Designing a minibinder against the Clp R domain of ClpB

The starting design is a helical minibinder of 90 residues that lays its second and third helices against the Clp R domain of the chaperone ClpB from Propionibacterium freudenreichii subsp. shermanii. All structures and binding outcomes here come from computer prediction, and none has been measured in an experiment.

Target sequence: TEKLTTMSRDAVTAAVRLALTKGNPTAEPVHLLHAMLMVPESSVAPLLKAVGADAARVDGAASAAIDKLPSSSGSSVAQPQLSGALARVLADAETRADKLGDQFVSTEHLLIALAEVDSDAKNILASNGVTTAALEKAFNDSRGD

Starting binder sequence: SRREREIRAMLELVAKIRAAVDADDERERLRWLRKYYRRVSRYDRRNRRRGADLREVIRHGVIQLIKAFDDPERLRAAADAADRKLRRLL

Here is the predicted structure of the unmutated complex.
């Protein structure tokens, strides 16, 4: 079931629309990472700070990765499809929320899933010291685990 | 100033998006949104350590326009909001 918070739903929508804007035929995990980092009140910024990561550097790398994706300059406005990798990110995030007893999938769950599921987004996060384990610890600590 | 020139260039792109909405021209909406996104991205990369106020406004503004692309009324509202916020920084 897709019980996304408003912020998570907005982020996924923005990722798809970002792919459309860039002319990419699919929405990839890097689109989601970039979209989440472009929102100023994003709840992921405190989590990134907690693990010692520079959000601006992560976002810059995500933007650069998007620029390298296949793109079309045509006039088509057809909605990009979710890539297999992005679909797996969403599924992983849902599983994480369920295991923690969380009713909704938050942007924190999405960020942790991005760090886990194989994609350019995972590589970018890892290169900036953002691993699944580090995020899980920081997230659990913030919840009073 | 250089900052004022950047803001005015961004205002011009936002106005082009608005005009495309008024003309009900989806190709032009996408064309100008792509140009605005590219400009925002360039500014953001060049100013990672400075200009936080302008970077915040343009990053938030462009993502709201992207989200609203398929809904002309929402796109117009997002363009108007972006215009207002940019003008406050002049």
């Amino acid at each position: 079931t897709e019980k996304l918070t408003t912020m998570s739903r907005d982020a996924v929508t923005a990722a798809v629309r970002l792919a459309l804007t860039k002319g990419n035929p699919t929405a990839e995990p890097v689109h989601l990472l970039h979209a989440m980092l472009m929102v100023p009140e994003s709840s992921v910024a405190p989590l990134l700070k907690a693990v010692g990561a520079d959000a601006a550097r992560v976002d810059g790398a995500a933007s650069a990765a998007i620029d390298k994706l296949p793109s079309s300059s045509g006039s088509s406005v057809a909605q990009p499809q979710l890539s297999g990798a992005l679909a797996r990110v969403l599924a992983d995030a849902e599983t994480r929320a369920d295991k923690l007893g969380d009713q909704f999938v938050s942007t924190e769950h999405l960020l942790i899933a991005l760090a886990e599921v194989d994609s350019d987004a995972k590589n970018i996060l890892a290169s900036n010291g953002v691993t699944t384990a580090a995020l899980e610890k920081a997230f659990n600590d913030s919840r009073g685990d | 100033s250089r900052r004022e020139r950047e803001i005015r260039a961004m205002l011009e792109l936002v106005a082009k998006i608005r005009a495309a909405v008024d003309a009900d021209d989806e190709r032009e909406r996408l064309r100008w949104l792509r140009k605005y996104y590219r400009r925002v991205s360039r500014y953001d990369r060049r100013n990672r350590r400075r200009g936080a106020d302008l970077r915040e406004v343009i990053r938030h503004g462009v993502i709201q326009l992207i989200k609203a692309f398929d809904d002309p009324e929402r796109l117009r509202a997002a363009a108007d909001a972006a215009d207002r916020k940019l003008r406050r920084l002049l």

Binder helix 2 runs past target Thr21 and Lys22 and meets the loop carrying target Ser75 and Val77. Helix 3 and the loop after it cover target Ala14, Arg17, Leu18 and Met38. Every substitution below is made in the binder, and each variant is built on and compared with the running best, initially the starting design.

What happens with R27E and K67N? Binder Arg27 in helix 2 hydrogen-bonds to target Ser75, while Lys67 in helix 3 lies against target Ala14 and forms a salt bridge with target Asp10.

Prediction: Affinity decreases sharply, and the binder cannot be placed reliably. Asparagine lacks the charge and reach for the salt bridge, a possible cause, but this pair does not separate the two substitutions.

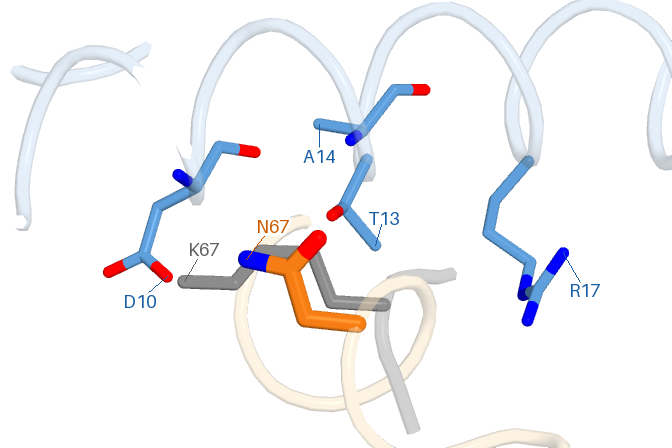
K67N near target Asp10, Ala14 and Arg17, with the old side chain gray, the new one orange and target residues blue. Only one of the repeated predictions is pictured each time, with dashes for its possible hydrogen bonds; the description keeps to bonds found in a majority of the models.

How does the design respond to R59W and D70L? Binder Arg59 in helix 3 touches target Met38, hydrogen-bonds to the backbone of target Leu37 and pairs with target Asp59. Binder Asp70, in the following loop, pairs with target Arg17.

Prediction: The variant is predicted to diminish binding greatly, leaving no dependable arrangement. Both hydrophobic replacements remove a salt bridge, and either loss could be responsible.

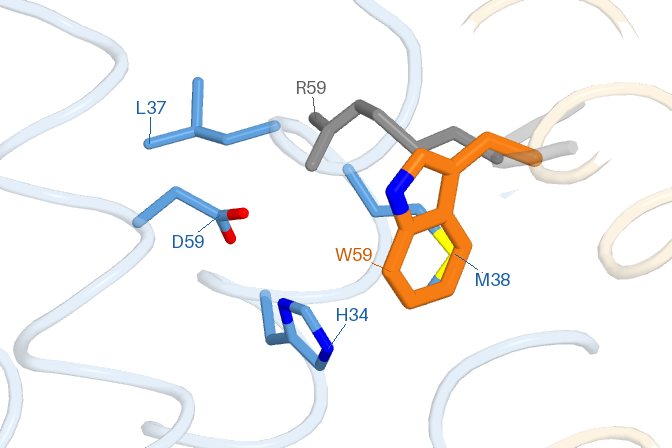
R59W beside target Leu37, Met38 and Asp59.

What do L30I and R38E do in helix 2? Binder Leu30 rests on target Val77, and binder Arg38 has no lasting contact with the target.

Prediction: Affinity increases, and this variant becomes the running best. Ile30 keeps the Val77 contact, and Glu38 forms a salt bridge with target Lys22. Binder Arg34 gains a hydrogen bond to the backbone of target Ser72. Placing an acid near the target's lysine plausibly helps, although neither substitution is tested alone.

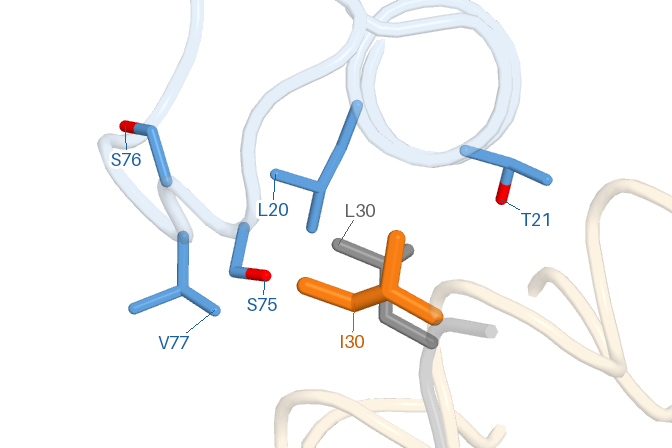
L30I near target Thr21 and Val77.

Can histidine stand in for lysine in K67H? Binder Lys67 touches target Asp10 and Ala14 and forms a salt bridge with the former.

Prediction: Affinity decreases. His67 still touches both residues, but the salt bridge disappears, as does the bond from binder Arg34 to target Ser72. A shorter, mostly neutral side chain probably suits the aspartate less well.

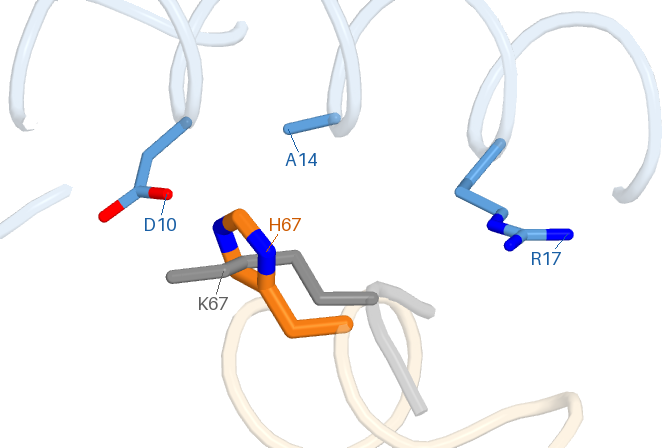
K67H with target Asp10, Ala14 and Arg17.

What follows from R45M and R49F? Binder Arg45 in helix 2 lies over target Gly60, hydrogen-bonds to target Ser63 and pairs with target Asp67. Binder Arg49, in a loop, makes no consistent contact.

Prediction: The pair is predicted to diminish binding. Met45 only grazes Gly60, and Phe49 finds no partner. The loss of the polar bonds at position 45 is the likelier explanation.

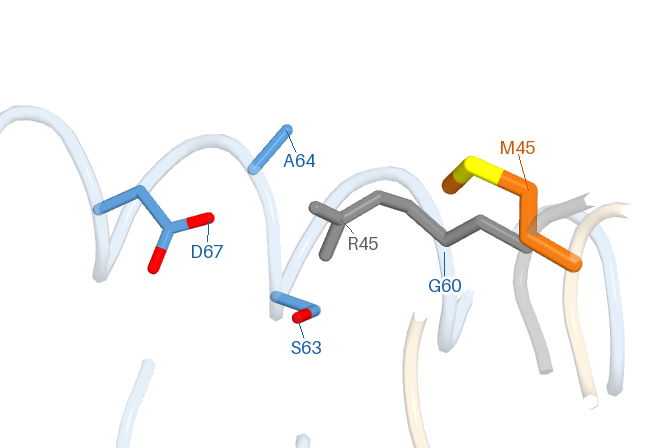
R45M opposite target Gly60, Ser63 and Asp67.

How do E38Q, R45Y, I66W and D70Y fare together? Binder Glu38, Arg45 and Asp70 pair with target Lys22, Asp67 and Arg17, respectively. Binder Ile66 in helix 3 nestles against target Arg17 and Leu18.

Prediction: Affinity decreases steeply, with no trustworthy complex. Three salt bridges lose their binder charge, and tryptophan may crowd the isoleucine's site, so there is no single suspect.

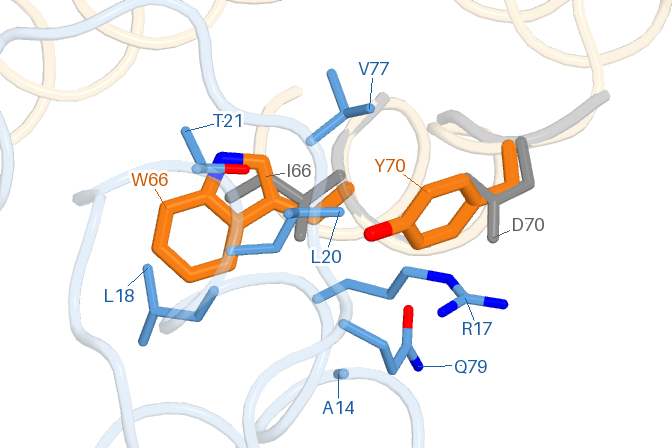
I66W and D70Y overlaid on the earlier design's pose, near target Arg17, Leu18 and Leu20.

What does the extra carbon of V62L do? Binder Val62 in helix 3 just brushes target Met38.

Prediction: This substitution is predicted to diminish binding. Leu62 makes fuller contact with Met38, but binder Glu38 loses target Lys22 and binder Arg34 loses target Ser72. The larger side chain may shift the binder, gaining local packing at the expense of polar bonds elsewhere.

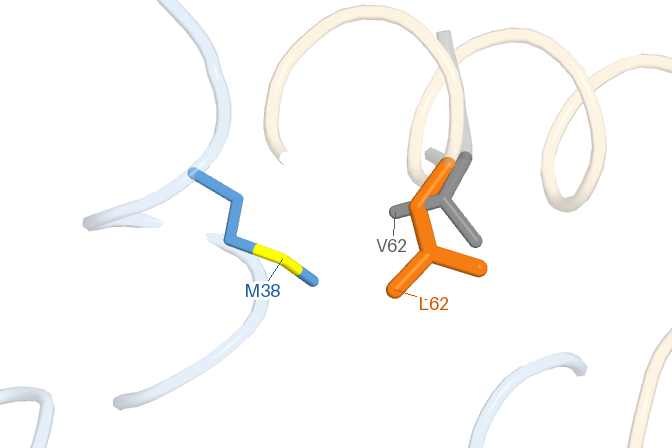
V62L next to target Met38.

What comes of A19E, R27E, R48Q and H60R? Binder Ala19 in helix 1 has no regular target contact, and Arg27 touches target Ser75. Binder Arg48, in a loop, pairs with target Asp54 and touches target Ala56, while binder His60 in helix 3 rests on target Pro40.

Prediction: Together they are predicted to boost binding, and all four enter the running best. Arg60 forms a salt bridge with target Glu41, and Gln48 trades Asp54 for a hydrogen bond to the Ala56 backbone. Glu27 still touches Ser75, and Glu19 stays unengaged. The new bonds may explain the gain, though credit cannot be divided. Since R27E is tolerated here, K67N looks the likelier problem in the first variant.

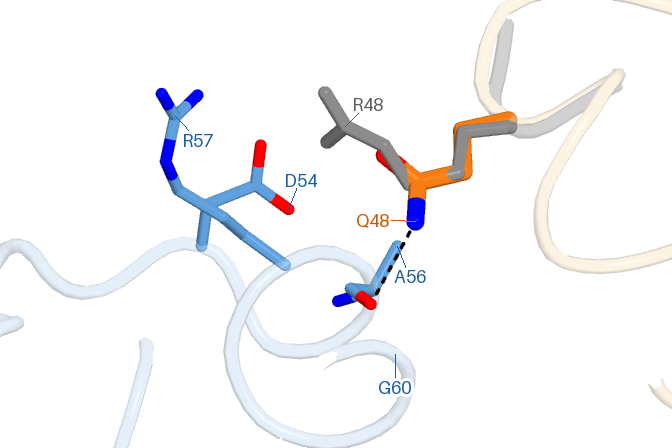
R48Q near target Asp54 and Ala56.

What is the effect of V14A, E27R, R45K and R59M? Binder Val14 in helix 1 holds no target contact, and Glu27 touches target Ser75. Binder Arg45 bonds to target Ser63 and Asp67, and binder Arg59 to target Asp59 and the backbone of target Leu37 and Met38.

Prediction: Affinity decreases drastically, and the binder's position becomes uncertain. Lysine keeps arginine's charge but offers fewer hydrogen bonds, and methionine offers neither. Either may matter, as may the other substitutions.

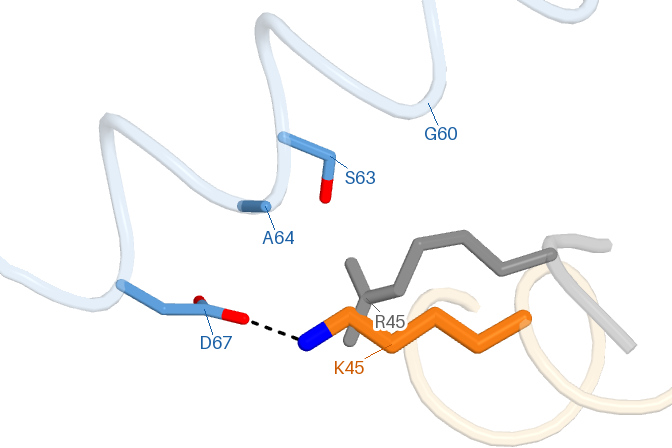
R45K facing target Ser63 and Asp67.

Where do R34P, E38A, I63Q and D70K lead? Binder Arg34 in helix 2 lies along target Thr21 and Lys22 and bonds to the backbone of Lys22 and Ser72. Binder Ile63 in helix 3 touches target Ala14 and Met38, while binder Glu38 and Asp70 pair with target Lys22 and Arg17.

Prediction: The set is predicted to diminish binding severely, and no convincing complex emerges. Proline can disrupt a helix, glutamine makes a hydrophobic contact polar, and both acids are gone, one replaced by a charge that would repel Arg17.

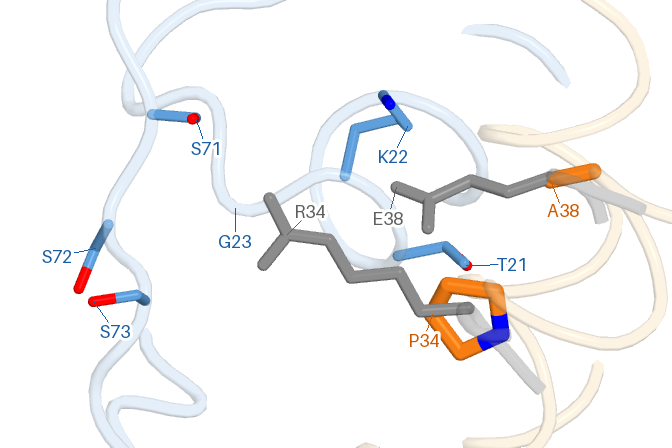
R34P and E38A overlaid on the earlier design's pose, near target Thr21, Lys22 and Ser72.

What about E26R, R45K, R59S and F69P? Binder Glu26 in helix 2 touches target Val77, and binder Phe69, in the loop after helix 3, touches target Leu20. Binder Arg45 and Arg59 pair with target Asp67 and Asp59.

Prediction: A large decrease in affinity follows, without a reliable placement. Serine is too short and uncharged to do Arg59's job, but three other changes blur the cause.

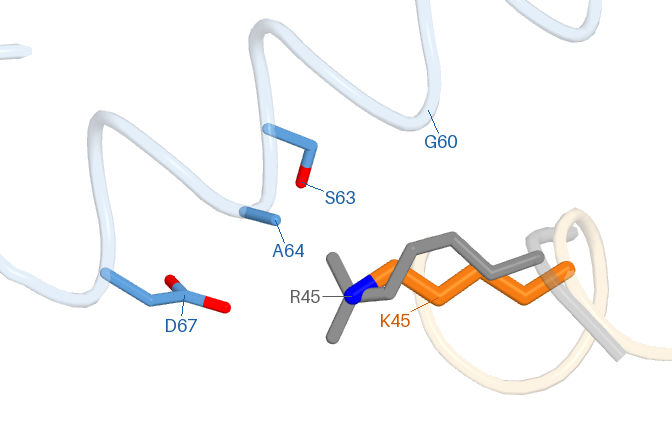
R45K beside target Gly60, Ser63 and Asp67.

What does R59A do alone? Binder Arg59 lies against target Met38, bonds to the backbone there and at target Leu37, and pairs with target Asp59.

Prediction: Affinity decreases sharply, and the model cannot settle on a complex. This isolates Arg59, whose reach, charge and hydrogen bonds apparently anchor helix 3. Its loss could also account for the earlier variants with tryptophan, methionine or serine here.

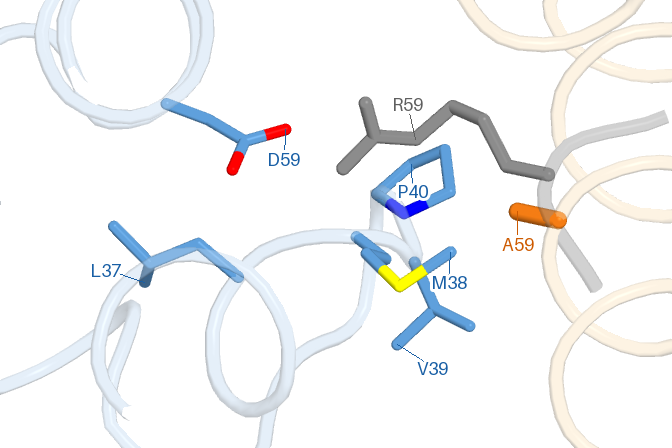
R59A with target Leu37, Met38 and Asp59.

How does D44N change things? Binder Asp44 in helix 2 sits close to target Asp59, which is also negative.

Prediction: The substitution is predicted to diminish binding. Asn44 makes no lasting contact, and binder Arg59 loses its salt bridge to target Asp59. Asp44 may help position that arginine, which could outweigh the apparent repulsion.

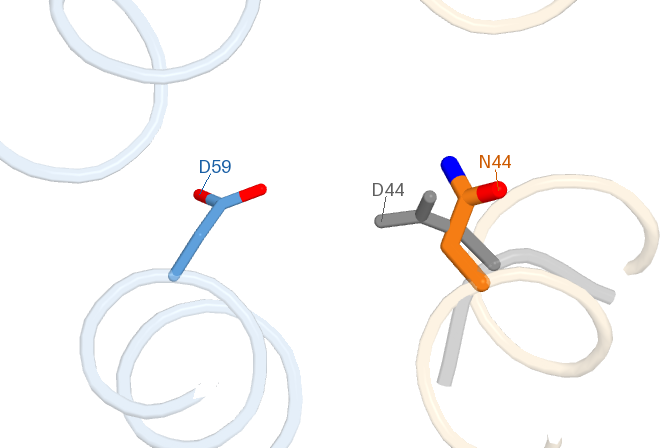
D44N near target Asp59.

And what of R34Q? Binder Arg34 bonds to the backbone of target Lys22 and Ser72 and touches target Thr21, with its positive charge near that of Lys22.

Prediction: Affinity decreases greatly, and no credible arrangement remains. Glutamine removes the like charge but is probably too short to link both stretches of backbone.

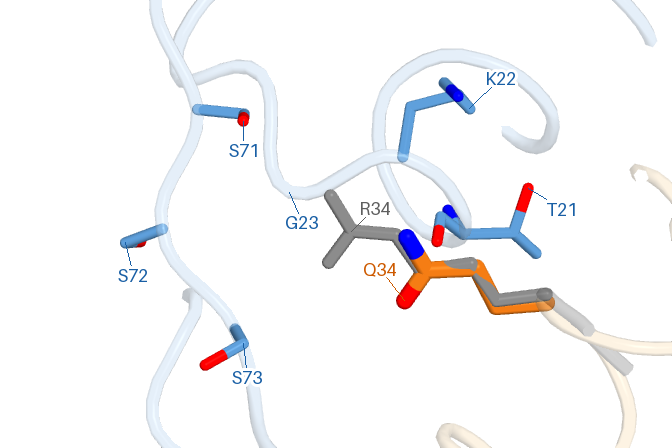
R34Q near target Thr21, Lys22 and Ser72.

What results from E27R and K67V? Binder Glu27 touches target Ser75. Binder Lys67 touches target Ala14, pairs with target Asp10 and hydrogen-bonds through its backbone to target Arg17.

Prediction: These are predicted to diminish binding substantially. Arg27 keeps the Ser75 contact, but Val67 only skims target Asp10, Thr13, Ala14 and Arg17. Valine is the likelier cause, since every variant that replaces this lysine loses predicted affinity.

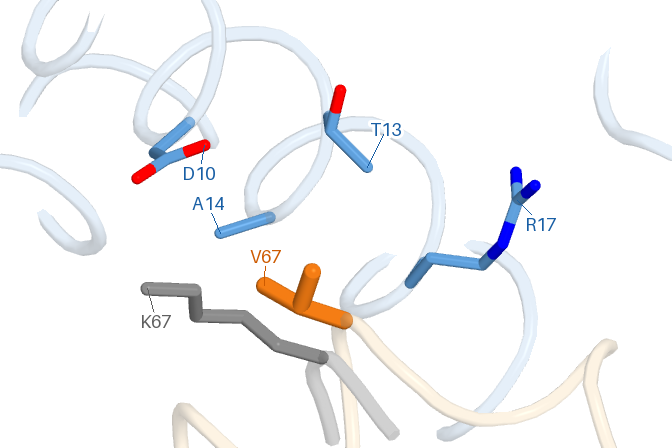
K67V opposite target Asp10, Thr13, Ala14 and Arg17.

How do L33I, Q48H, R49K and E56K play out? Binder Leu33 in helix 2 touches target Thr21, and binder Gln48 bonds to target Ala56. Binder Arg49 now pairs with target Asp54, and binder Glu56 in helix 3 rests on target Pro40.

Prediction: Affinity decreases. Ile33 and His48 keep only faint contact, Lys49 loses the salt bridge while staying near positive target Arg57, and Lys56 leaves Pro40. Several small losses probably add up.

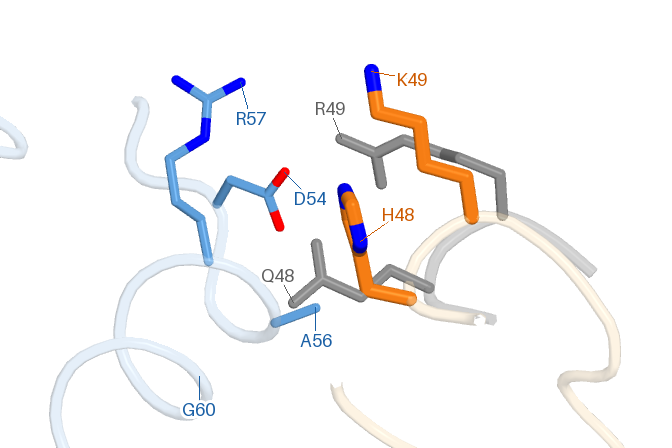
Q48H and R49K near target Asp54, Ala56 and Arg57.

What happens with F69V? The ring of binder Phe69 leans on target Leu20.

Prediction: This substitution is predicted to boost binding, giving a new running best. Val69 touches both Leu20 and target Arg17. Binder Ile30 also reaches target Thr21, and binder Ser41 bonds to target Ser63, suggesting that the smaller side chain lets the binder seat more closely.

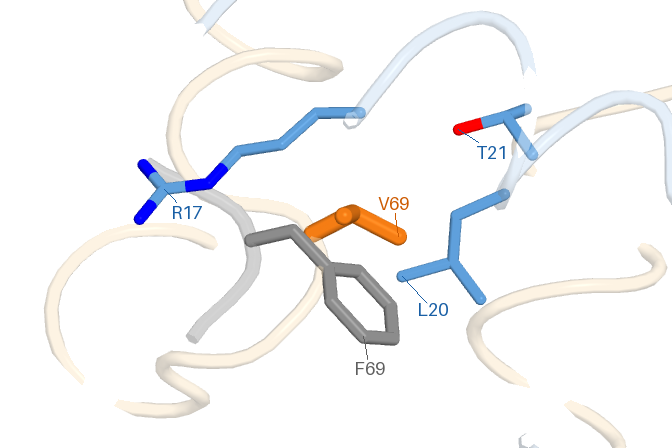
F69V beside target Arg17 and Leu20.

What do I30L, Y37N, R45D and Q48R bring? Binder Ile30 touches target Thr21 and Val77. Binder Tyr37 in helix 2 lies against target Leu18 and Lys22 and bonds to target His34. Binder Arg45 pairs with target Asp67, and binder Gln48 bonds to target Ala56.

Prediction: Affinity decreases steeply, with no dependable complex. I30L and Q48R restore starting residues, so suspicion falls on losing the tyrosine ring and on placing an acid opposite Asp67.

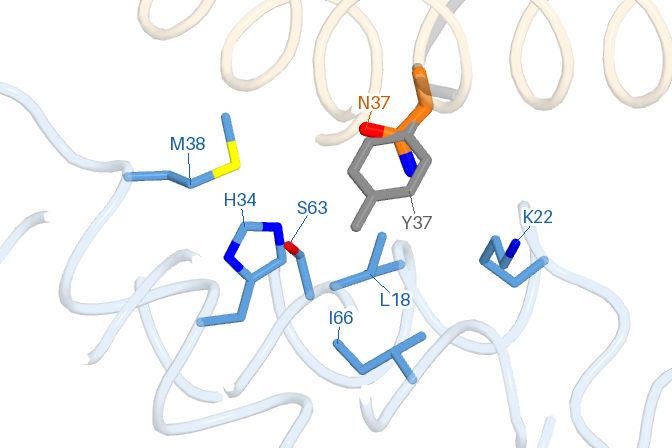
Y37N overlaid on the earlier design's pose, near target Leu18, Lys22 and His34.

The best design overall carries A19E, R27E, L30I, R38E, R48Q, H60R and F69V. Its interface is modelled with confidence, and its predicted affinity is far above that of the start.

Final binder sequence: SRREREIRAMLELVAKIREAVDADDEEERIRWLRKYYERVSRYDRRNQRRGADLREVIRRGVIQLIKAVDDPERLRAAADAADRKLRRLL

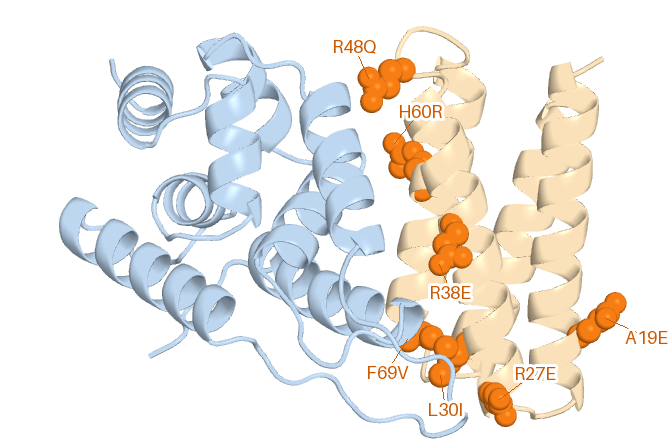
The final complex, with the target pale blue, the binder pale orange and side chains that differ from the start as orange spheres.

For this target, the predictions most clearly favor arginines at binder positions 34 and 59, long enough to reach the target backbone and, from 59, target Asp59. They also favor lysine at binder position 67, although its Asp10 salt bridge is absent from the final model. With less direct evidence, they favor binder Arg45 and Arg60 opposite target Asp67 and Glu41, binder Glu38 and Asp70 opposite target Lys22 and Arg17, and binder Gln48 at the backbone of target Ala56.

The modelled packing rests on binder Tyr37 near target Leu18 and His34 and on aliphatic side chains at binder positions 30, 33, 66 and 69, with valine preferred to phenylalanine at 69. The predictions argue against enlarging binder Val62, exchanging salt bridges for hydrophobic bulk, or neutralizing binder Arg34 or Asp44 merely because a like charge lies nearby.